# Nanobody Changes Against the Ribonuclease P Protein Component

Target, the ribonuclease P protein component from Acidobacteriota, numbered from 1: MPKSISLRKSQEFRTVYEKGKRLDGHFITVFVSPNHLDCHRLGITASRKVSLRAVDRNRLKRLIRETFRLSEIVVSSTEKRYDWVINVKRSLLKVKLADSLKDFQRLISCLAIEEESKTYQAGQEKP

Starting nanobody, numbered straight through from 1: QVQLVESGGGLVQAGGSLRLSCVVSGSISSDYDSGWYRQAPGKQRELVAAILFGGTINYVDSVKGRFTISKDNAKKTVYLQMNSLKPEDTADYFCNLLEIGDDVREVWGQGTQVTVSS

A model of the two together, with the target as the first chain:
């Protein structure tokens, strides 16, 4: 399966937060903005408000990376390529991969439905 | 131990139809994602269609309107109905299943060949 590239720069995160669509889950909040690249990119935020311990924050980031990788079946089905920013919530500390995965997949399913609706309704766009 | 067995591939003329089946053997969680992938000679494996555990269905743009993914939970079978086949649909087709139980487990089938002649 194709692998996603990481977002690294603060400006890239800011662009997604400012212009992206927000999808709010039980354990994560997902911000997603179309990009003009040939691949999806992922950034993850685990703030000190979630945990003061760096080991916890790093564990949560690894959990989200695995969640995103295992969701490639859904992410790859989108017509557009996106920059994704995932903010972890404190509730993620107490759950495992399956819970994170289900939460993410429910959220991106909503995005896929909305993307299809916008494309159909905007069928008058110039070539 | 979970195994996936695909069937239904074959040779078909352009414009024709085929129905692929993927039978799931073994014990699986009721929560799973399922999908079909394909790999043409010399190319990387690519997603074709998927059903998420919540029931949402996704397709790659090149097959939308022509292919339909479905499943029958009682028969533990995932289907891909392929209509209006084109030579560029020629590939090995692979079933994929992501079991989302206490542990998360990914399973692949062995594949079934589809050849669409012009």

The structures and binding outcomes below are all computed estimates drawn from predicted interfaces; none has been measured.

## Asparagine 58 to leucine, glutamate 106 to glutamine

State how changing asparagine 58 to leucine and glutamate 106 to glutamine, together, alters the interaction between the nanobody and the target.

Prediction: the interaction is enhanced. Both changes carry forward into the working design.

Residue 58 is in CDR2, where Asn58 hydrogen-bonds to the target's Ser77. Leu58 gives that up and rests against the target's Val74 instead. In CDR3, Glu106 has no steady partner, while Gln106 just reaches the target's Leu70. A likely reason is that greasy leucine suits Val74 better than polar asparagine does, though the trial doesn't separate the two changes.

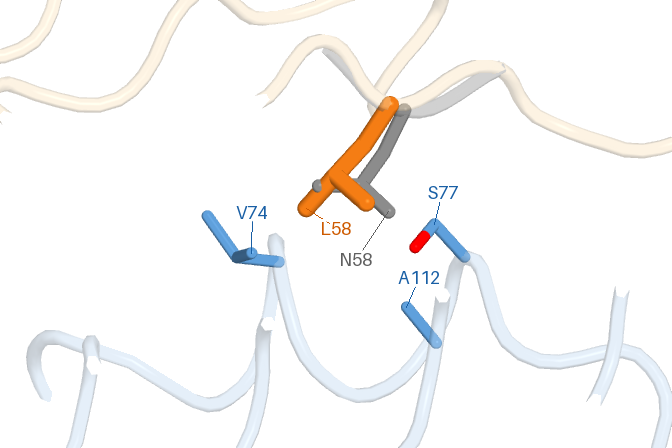
Asparagine 58 to leucine, with the old side chain in gray, the new one in orange, and the target's Val74, Ser77 and Ala112 in blue. Dashes in these pictures mark polar contacts in a single prediction; some don't hold up in repeat predictions, and the text doesn't count them.

## Aspartate 33 to serine, isoleucine 100 to leucine, glycine 101 to serine

Does changing aspartate 33 to serine, isoleucine 100 to leucine and glycine 101 to serine weaken or strengthen binding to the target?

Prediction: it weakens binding, and by a large margin. The working design stays as it was.

Asp33, in CDR1, hydrogen-bonds to the target's Gln105; the shorter Ser33 only grazes it. In CDR3, Leu100 keeps all of Ile100's contacts with the target's Ala98, Leu101 and Lys102, and residue 101 remains at the edge of Ala98. Thr56 also loses a hydrogen bond to the target's Ser109. The lost polar contacts probably contribute, but three changes are mixed here.

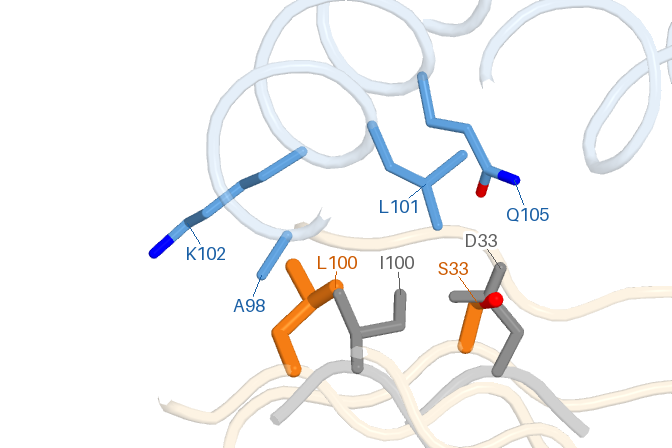
Isoleucine 100 to leucine and aspartate 33 to serine, near the target's Ala98, Leu101, Lys102 and Gln105.

## Aspartate 33 to serine, leucine 52 to isoleucine

Would changing aspartate 33 to serine and leucine 52 to isoleucine help or hurt the interaction with the target?

Prediction: hurt. Neither change is kept.

This time Ser33 holds the hydrogen bond to the target's Gln105. In CDR2, Ile52 lies against the target's Val74 just as Leu52 does. Ala50 and Leu98 even pick up contacts with the target's Ile73 and Leu70. Nothing in these contacts explains the predicted drop, so a preserved hydrogen bond is no guarantee of a good result.

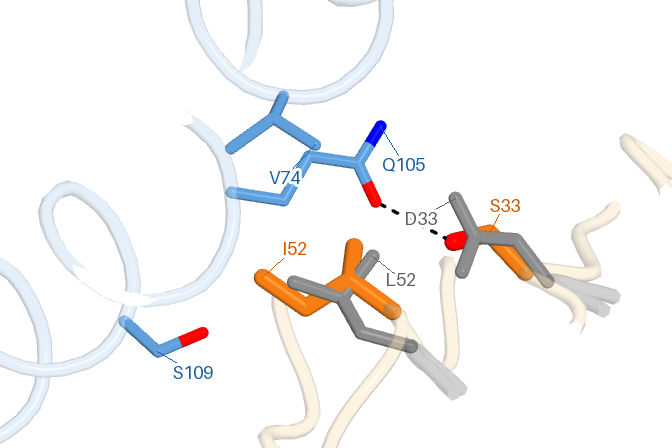
Leucine 52 to isoleucine and aspartate 33 to serine, near the target's Val74, Gln105 and Ser109.

## Leucine 52 to phenylalanine, phenylalanine 53 to aspartate, tyrosine 59 to valine

How would you characterise the impact of changing leucine 52 to phenylalanine, phenylalanine 53 to aspartate and tyrosine 59 to valine on the bound state?

Prediction: the bound state is destabilised. The working design is unchanged.

All three residues are in CDR2. Leu52 lies against the target's Val74 and Phe53 against its Lys102 and Gln105, while Tyr59 only skims Ser77. After the changes the nanobody docks differently: Phe52 meets the target's Ser10, and Asp53 and Val59 have no steady partner. Perhaps the bulkier Phe52 no longer fits beside Val74, but the shifted pose blurs the role of each change.

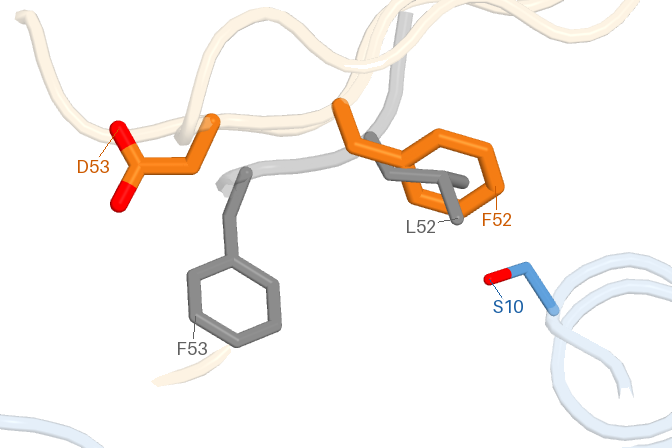
Leucine 52 to phenylalanine and phenylalanine 53 to aspartate, with the old binder laid onto the new pose and the target's Ser10 drawn.

## Aspartate 33 to proline, threonine 56 to arginine

Should changing aspartate 33 to proline and threonine 56 to arginine be avoided?

Prediction: yes, binding drops. The working design keeps Asp33 and Thr56.

Pro33 loses the hydrogen bond to the target's Gln105. In CDR2, Thr56 hydrogen-bonds to the target's Ser109, which Arg56 merely brushes. Asp31 also lets go of its salt bridge with the target's Lys102. Small new contacts from Leu47 and Val104 don't make up for this. The likeliest reason is the loss of several polar contacts at once, and the two changes can't be told apart.

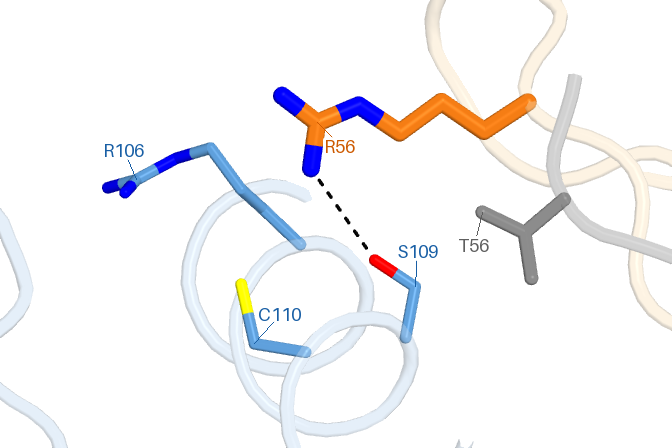
Threonine 56 to arginine, near the target's Arg106, Ser109 and Cys110.

## Aspartate 33 to serine, serine 34 to methionine, isoleucine 100 to leucine

Could changing aspartate 33 to serine, serine 34 to methionine and isoleucine 100 to leucine give the nanobody a tighter hold on the target?

Prediction: no, a looser hold. None of the three is carried forward.

Ser33 again falls short of a hydrogen bond to the target's Gln105. Residue 34, also in CDR1, has no steady target contact as serine or as methionine. Leu100 keeps the target's Ala98 and Lys102 but loses Leu101, and Asp31 and Thr56 each lose a contact. The weakened polar contact at residue 33 may matter, though the cause remains shared.

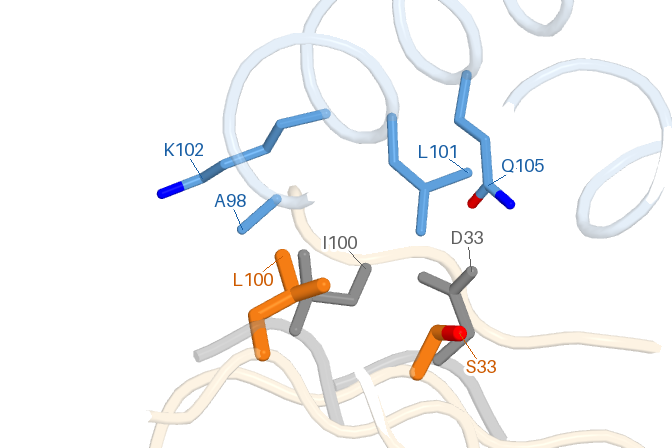
Isoleucine 100 to leucine and aspartate 33 to serine, near the target's Ala98, Leu101, Lys102 and Gln105.

## Aspartate 31 to serine, isoleucine 100 to valine

State how changing aspartate 31 to serine and isoleucine 100 to valine alters the interaction between the nanobody and the target.

Prediction: the interaction is greatly diminished. The working design stays put.

Asp31, in CDR1, forms a salt bridge with the target's Lys102. Ser31 carries no charge and only touches the lysine's edge. Val100 is shorter than Ile100 yet keeps its contacts with the target's Ala98, Leu101 and Lys102. The lost charge pairing is therefore the more visible loss, and a plausible main cause.

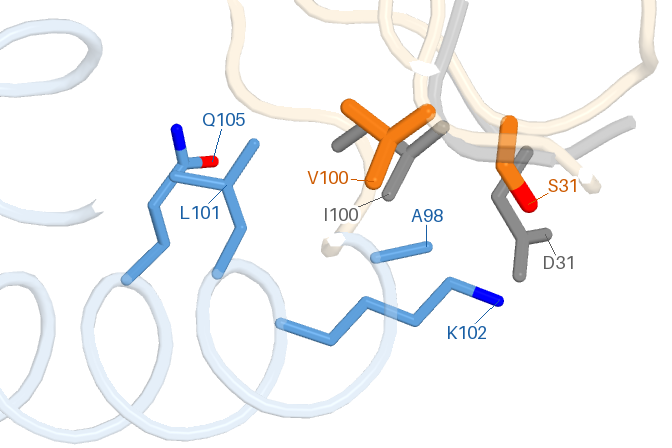
Isoleucine 100 to valine and aspartate 31 to serine, near the target's Ala98, Leu101, Lys102 and Gln105.

## Aspartate 31 to lysine, glycine 101 to proline

Does changing aspartate 31 to lysine and glycine 101 to proline weaken or strengthen binding to the target?

Prediction: it weakens binding severely. Asp31 and Gly101 remain.

Asp31 pairs its negative charge with the target's positive Lys102, and Gly101 sits at the margin of the target's Ala98. With the changes, the modelling no longer settles on a reliable bound arrangement, so there are no new contacts to read. Lys31 would set positive against positive, which probably hurts; what Pro101 adds is unclear.

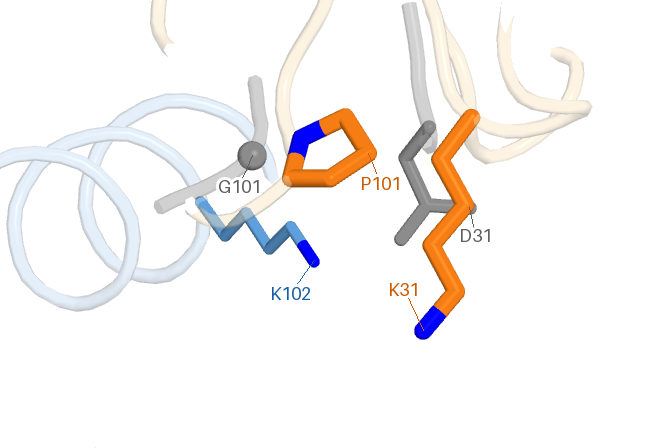
Aspartate 31 to lysine and glycine 101 to proline, with the variant laid onto the earlier design's pose and the target's Lys102 drawn.

## Glycine 54 to aspartate, isoleucine 100 to leucine, glycine 101 to serine

Would changing glycine 54 to aspartate, isoleucine 100 to leucine and glycine 101 to serine help or hurt the interaction with the target?

Prediction: help. All three changes join the working design.

Residue 54, in CDR2, has no steady target contact before or after. Leu100 keeps the target's Leu101 and Lys102 but loses Ala98, and Ser101 still only skirts Ala98. Ala50 and Leu98 gain the target's Ile73 and Leu70, while Thr56 loses Ser109. The contacts don't clearly account for the gain. Still, the same pair at 100 and 101 did far worse alongside Ser33, so that pair is not harmful in every setting.

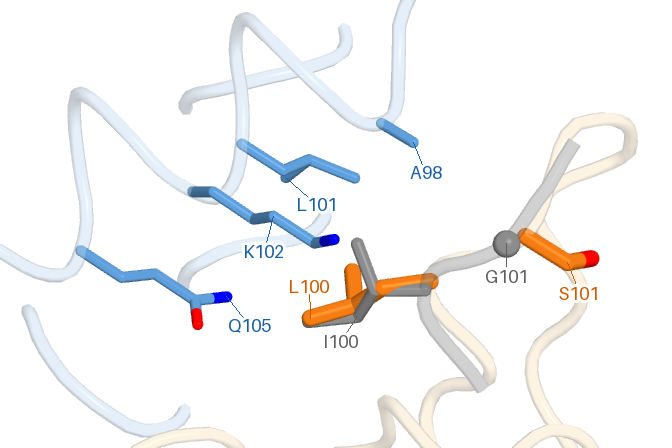
Isoleucine 100 to leucine and glycine 101 to serine, near the target's Ala98, Leu101, Lys102 and Gln105.

## Aspartate 33 to glycine, serine 101 to lysine

How would you characterise the impact of changing aspartate 33 to glycine and serine 101 to lysine on the bound state?

Prediction: the bound state is destabilised. The working design keeps Asp33 and Ser101.

Gly33 has no side chain to offer, and the hydrogen bond to the target's Gln105 disappears. Lys101 stays at the fringe of the target's Ala98, much as Ser101 does. The empty space at 33 is the clearer loss and a reasonable explanation, though Lys101 could contribute too.

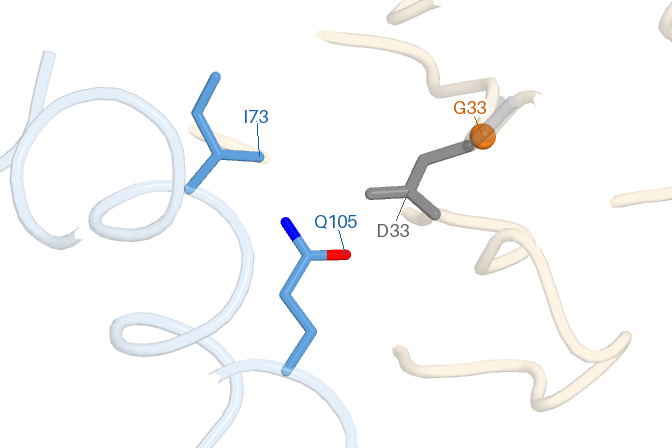
Aspartate 33 to glycine, near the target's Ile73 and Gln105.

## Tyrosine 59 to threonine, leucine 100 to tyrosine, glutamine 106 to tyrosine

Should changing tyrosine 59 to threonine, leucine 100 to tyrosine and glutamine 106 to tyrosine be avoided?

Prediction: yes, binding drops sharply. None of these changes is kept.

On paper the new tyrosines do well: Tyr100 gains a hydrogen bond to the target's Gln105, and Tyr106 gains one to its Glu72. Thr59 just meets the target's Glu116. Elsewhere, Asp31 loses its packing against Lys102, and Leu47 and Ala50 both lose Ile73. Perhaps two bulky aromatic rings in CDR3 disturb the neighbouring contacts, so new hydrogen bonds don't ensure a net gain.

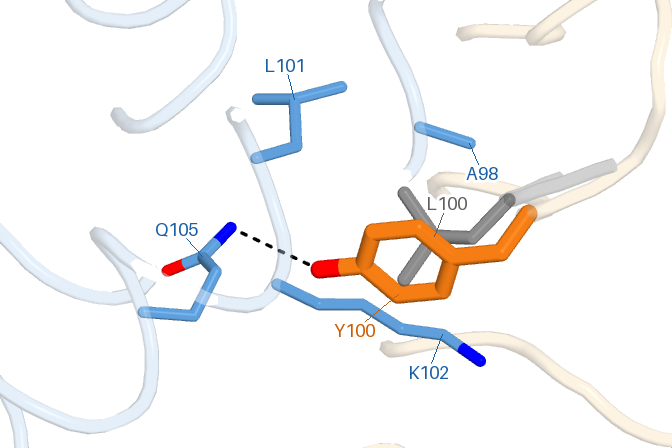
Leucine 100 to tyrosine, near the target's Ala98, Leu101, Lys102 and Gln105.

## Leucine 58 to asparagine, leucine 100 to serine, serine 101 to threonine

Could changing leucine 58 to asparagine, leucine 100 to serine and serine 101 to threonine give the nanobody a tighter hold on the target?

Prediction: no, a much looser hold. The working design is untouched.

Leu58 lies against the target's Val74 and Ser77, and Leu100 against its Leu101 and Lys102. Asn58 restores the starting residue, and Ser100 is small and polar. The model no longer finds a dependable bound arrangement, so individual contacts can't be compared. Losing two greasy side chains at once is a likely reason.

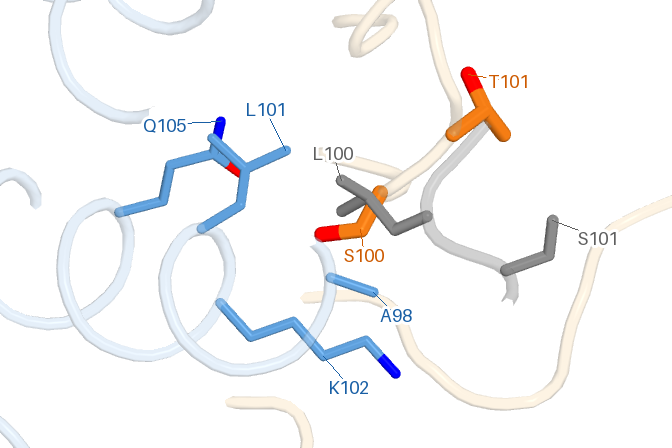
Leucine 100 to serine and serine 101 to threonine, near the target's Ala98, Leu101, Lys102 and Gln105.

## Aspartate 31 to glutamine, leucine 58 to tyrosine

State how changing aspartate 31 to glutamine and leucine 58 to tyrosine alters the interaction between the nanobody and the target.

Prediction: the interaction is strongly diminished. Asp31 and Leu58 stay.

Gln31 still lies against the target's Lys102 and hydrogen-bonds to it, but the salt bridge is gone. Tyr58 keeps the target's Val74 and Ser77 and adds Ala112. Contact is thus largely preserved at both places. The missing negative charge at 31 is a sensible suspect, although Tyr58 can't be cleared.

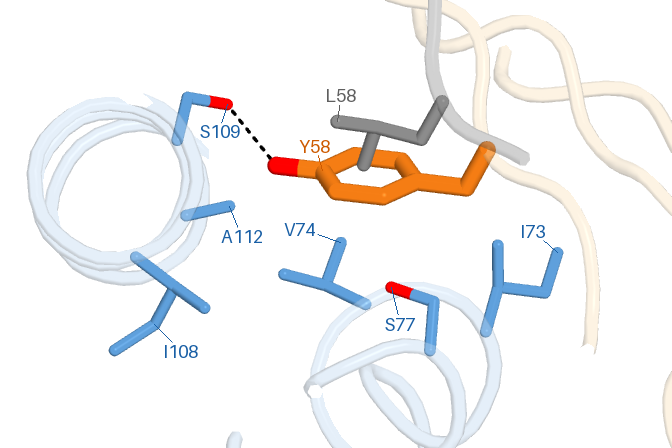
Leucine 58 to tyrosine, near the target's Ile73, Val74, Ser77, Ile108, Ser109 and Ala112.

## Aspartate 33 to threonine, serine 101 to histidine

Does changing aspartate 33 to threonine and serine 101 to histidine weaken or strengthen binding to the target?

Prediction: neither; it's steady. With no gain, the working design keeps Asp33 and Ser101.

Thr33 maintains the hydrogen bond to the target's Gln105, and His101 stays at the edge of Ala98. Leu58 loses its contact with the target's Val74. Threonine, polar but uncharged, appears able to stand in for aspartate here, which suggests that a negative charge isn't essential at 33.

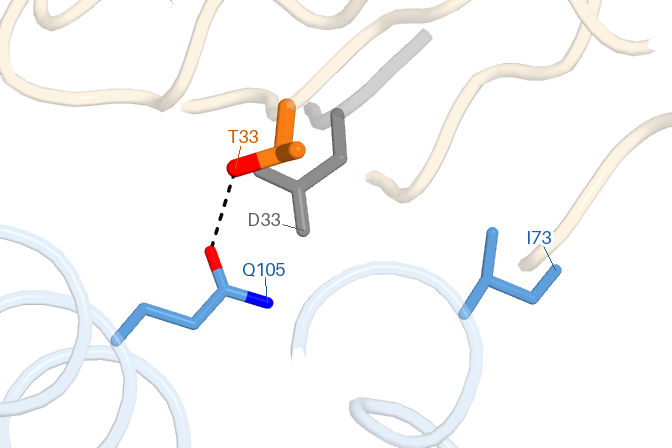
Aspartate 33 to threonine, near the target's Ile73 and Gln105.

## Aspartate 31 to phenylalanine, leucine 58 to valine, leucine 100 to isoleucine

Would changing aspartate 31 to phenylalanine, leucine 58 to valine and leucine 100 to isoleucine help or hurt the interaction with the target?

Prediction: hurt, and badly. Nothing is carried forward.

Phe31 still rests against the target's Lys102 but can't form a salt bridge. The shorter Val58 keeps Ser77 and loses Val74. Ile100 regains the target's Ala98 while holding Leu101 and Lys102. The loss of charge at 31 probably weighs most, with the trimmed side chain at 58 a possible second factor.

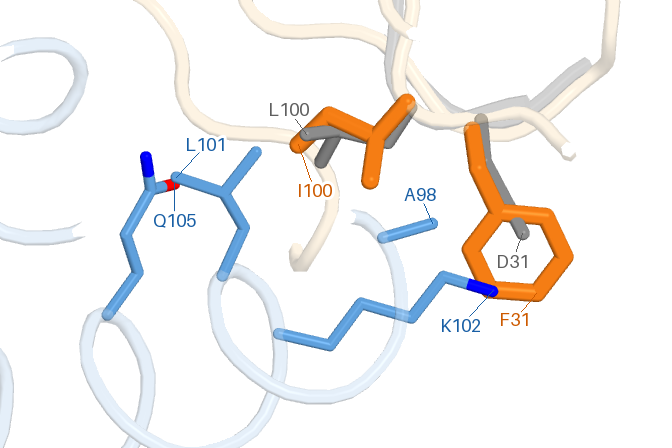
Leucine 100 to isoleucine and aspartate 31 to phenylalanine, near the target's Ala98, Leu101, Lys102 and Gln105.

## Aspartate 33 to threonine, leucine 52 to isoleucine, isoleucine 57 to leucine

How would you characterise the impact of changing aspartate 33 to threonine, leucine 52 to isoleucine and isoleucine 57 to leucine on the bound state?

Prediction: the bound state is stabilised. All three changes enter the working design.

Thr33 keeps the hydrogen bond to the target's Gln105 and now also lies against Ile73. Ile52 holds Val74 as Leu52 does, and residue 57, in CDR2, has no steady contact either way. Leu58 gains the target's Ser109, and Leu98 gains Leu101. Threonine's mix of polar and greasy character may suit the spot between Gln105 and Ile73, but the three changes aren't separated.

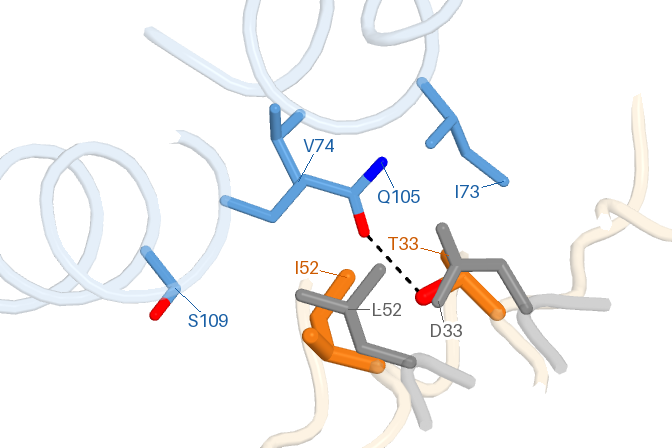
Leucine 52 to isoleucine and aspartate 33 to threonine, near the target's Ile73, Val74, Gln105 and Ser109.

## Aspartate 54 to isoleucine, leucine 58 to phenylalanine, leucine 100 to phenylalanine

Should changing aspartate 54 to isoleucine, leucine 58 to phenylalanine and leucine 100 to phenylalanine be avoided?

Prediction: yes, binding drops. The working design keeps all three of its residues.

Ile54 lies against the target's Arg106, which Asp54 only grazes. Phe58 adds Ala112 to Leu58's contacts, and Phe100 matches Leu100. The one listed loss is Lys64's contact with the target's Glu116. Removing a negative charge near Arg106 may cost something, but more contact clearly doesn't mean a better prediction.

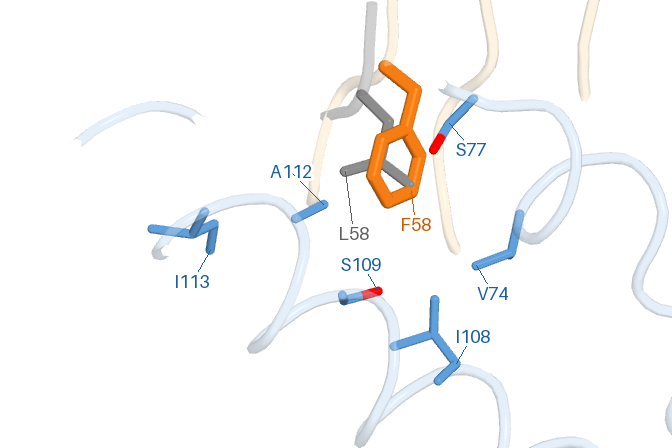
Leucine 58 to phenylalanine, near the target's Val74, Ser77, Ile108, Ser109, Ala112 and Ile113.

## The best design

The working design after the aspartate 33, leucine 52 and isoleucine 57 trial is the best overall, and is predicted to bind far better than the start. It carries Thr33, Ile52, Asp54, Leu57, Leu58, Leu100, Ser101 and Gln106.

Final nanobody: QVQLVESGGGLVQAGGSLRLSCVVSGSISSDYTSGWYRQAPGKQRELVAAIIFDGTLLYVDSVKGRFTISKDNAKKTVYLQMNSLKPEDTADYFCNLLELSDDVRQVWGQGTQVTVSS

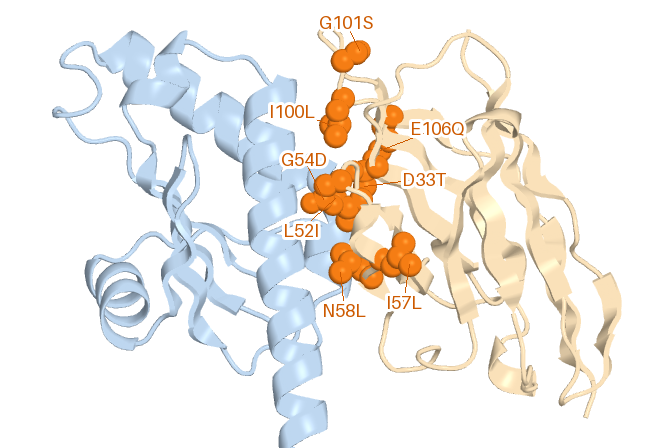
The whole final complex, with the target in pale blue, the binder in pale orange, and the side chains that differ from the start as orange spheres.

## What this target wants from a binder

The predictions favor a negative charge facing the target's Lys102. Asp31 supplies it, and serine, lysine, glutamine and phenylalanine there all appear in variants that fare far worse, though always with other changes.

Residue 33 needs to reach the target's Gln105. Aspartate and threonine both serve; serine, proline and glycine occur only in weaker variants.

The target's greasy patch, including Leu70, Ile73, Val74, Ala98 and Leu101, favors mid-sized greasy side chains. Leucine suits 58 and 100, and leucine or isoleucine can work at 52. Polar or aromatic replacements at 58 and 100 appear only in losing combinations after leucine is in place. Phenylalanine at 52 comes with a shifted pose.

Residue 101 sits at the edge and tolerates serine, and perhaps histidine. Lys64, never varied here, pairs with the target's Glu79 in the final model and is worth keeping. Above all, avoid trading the Asp31 salt bridge for extra contact elsewhere, and don't judge a change by its number of contacts alone.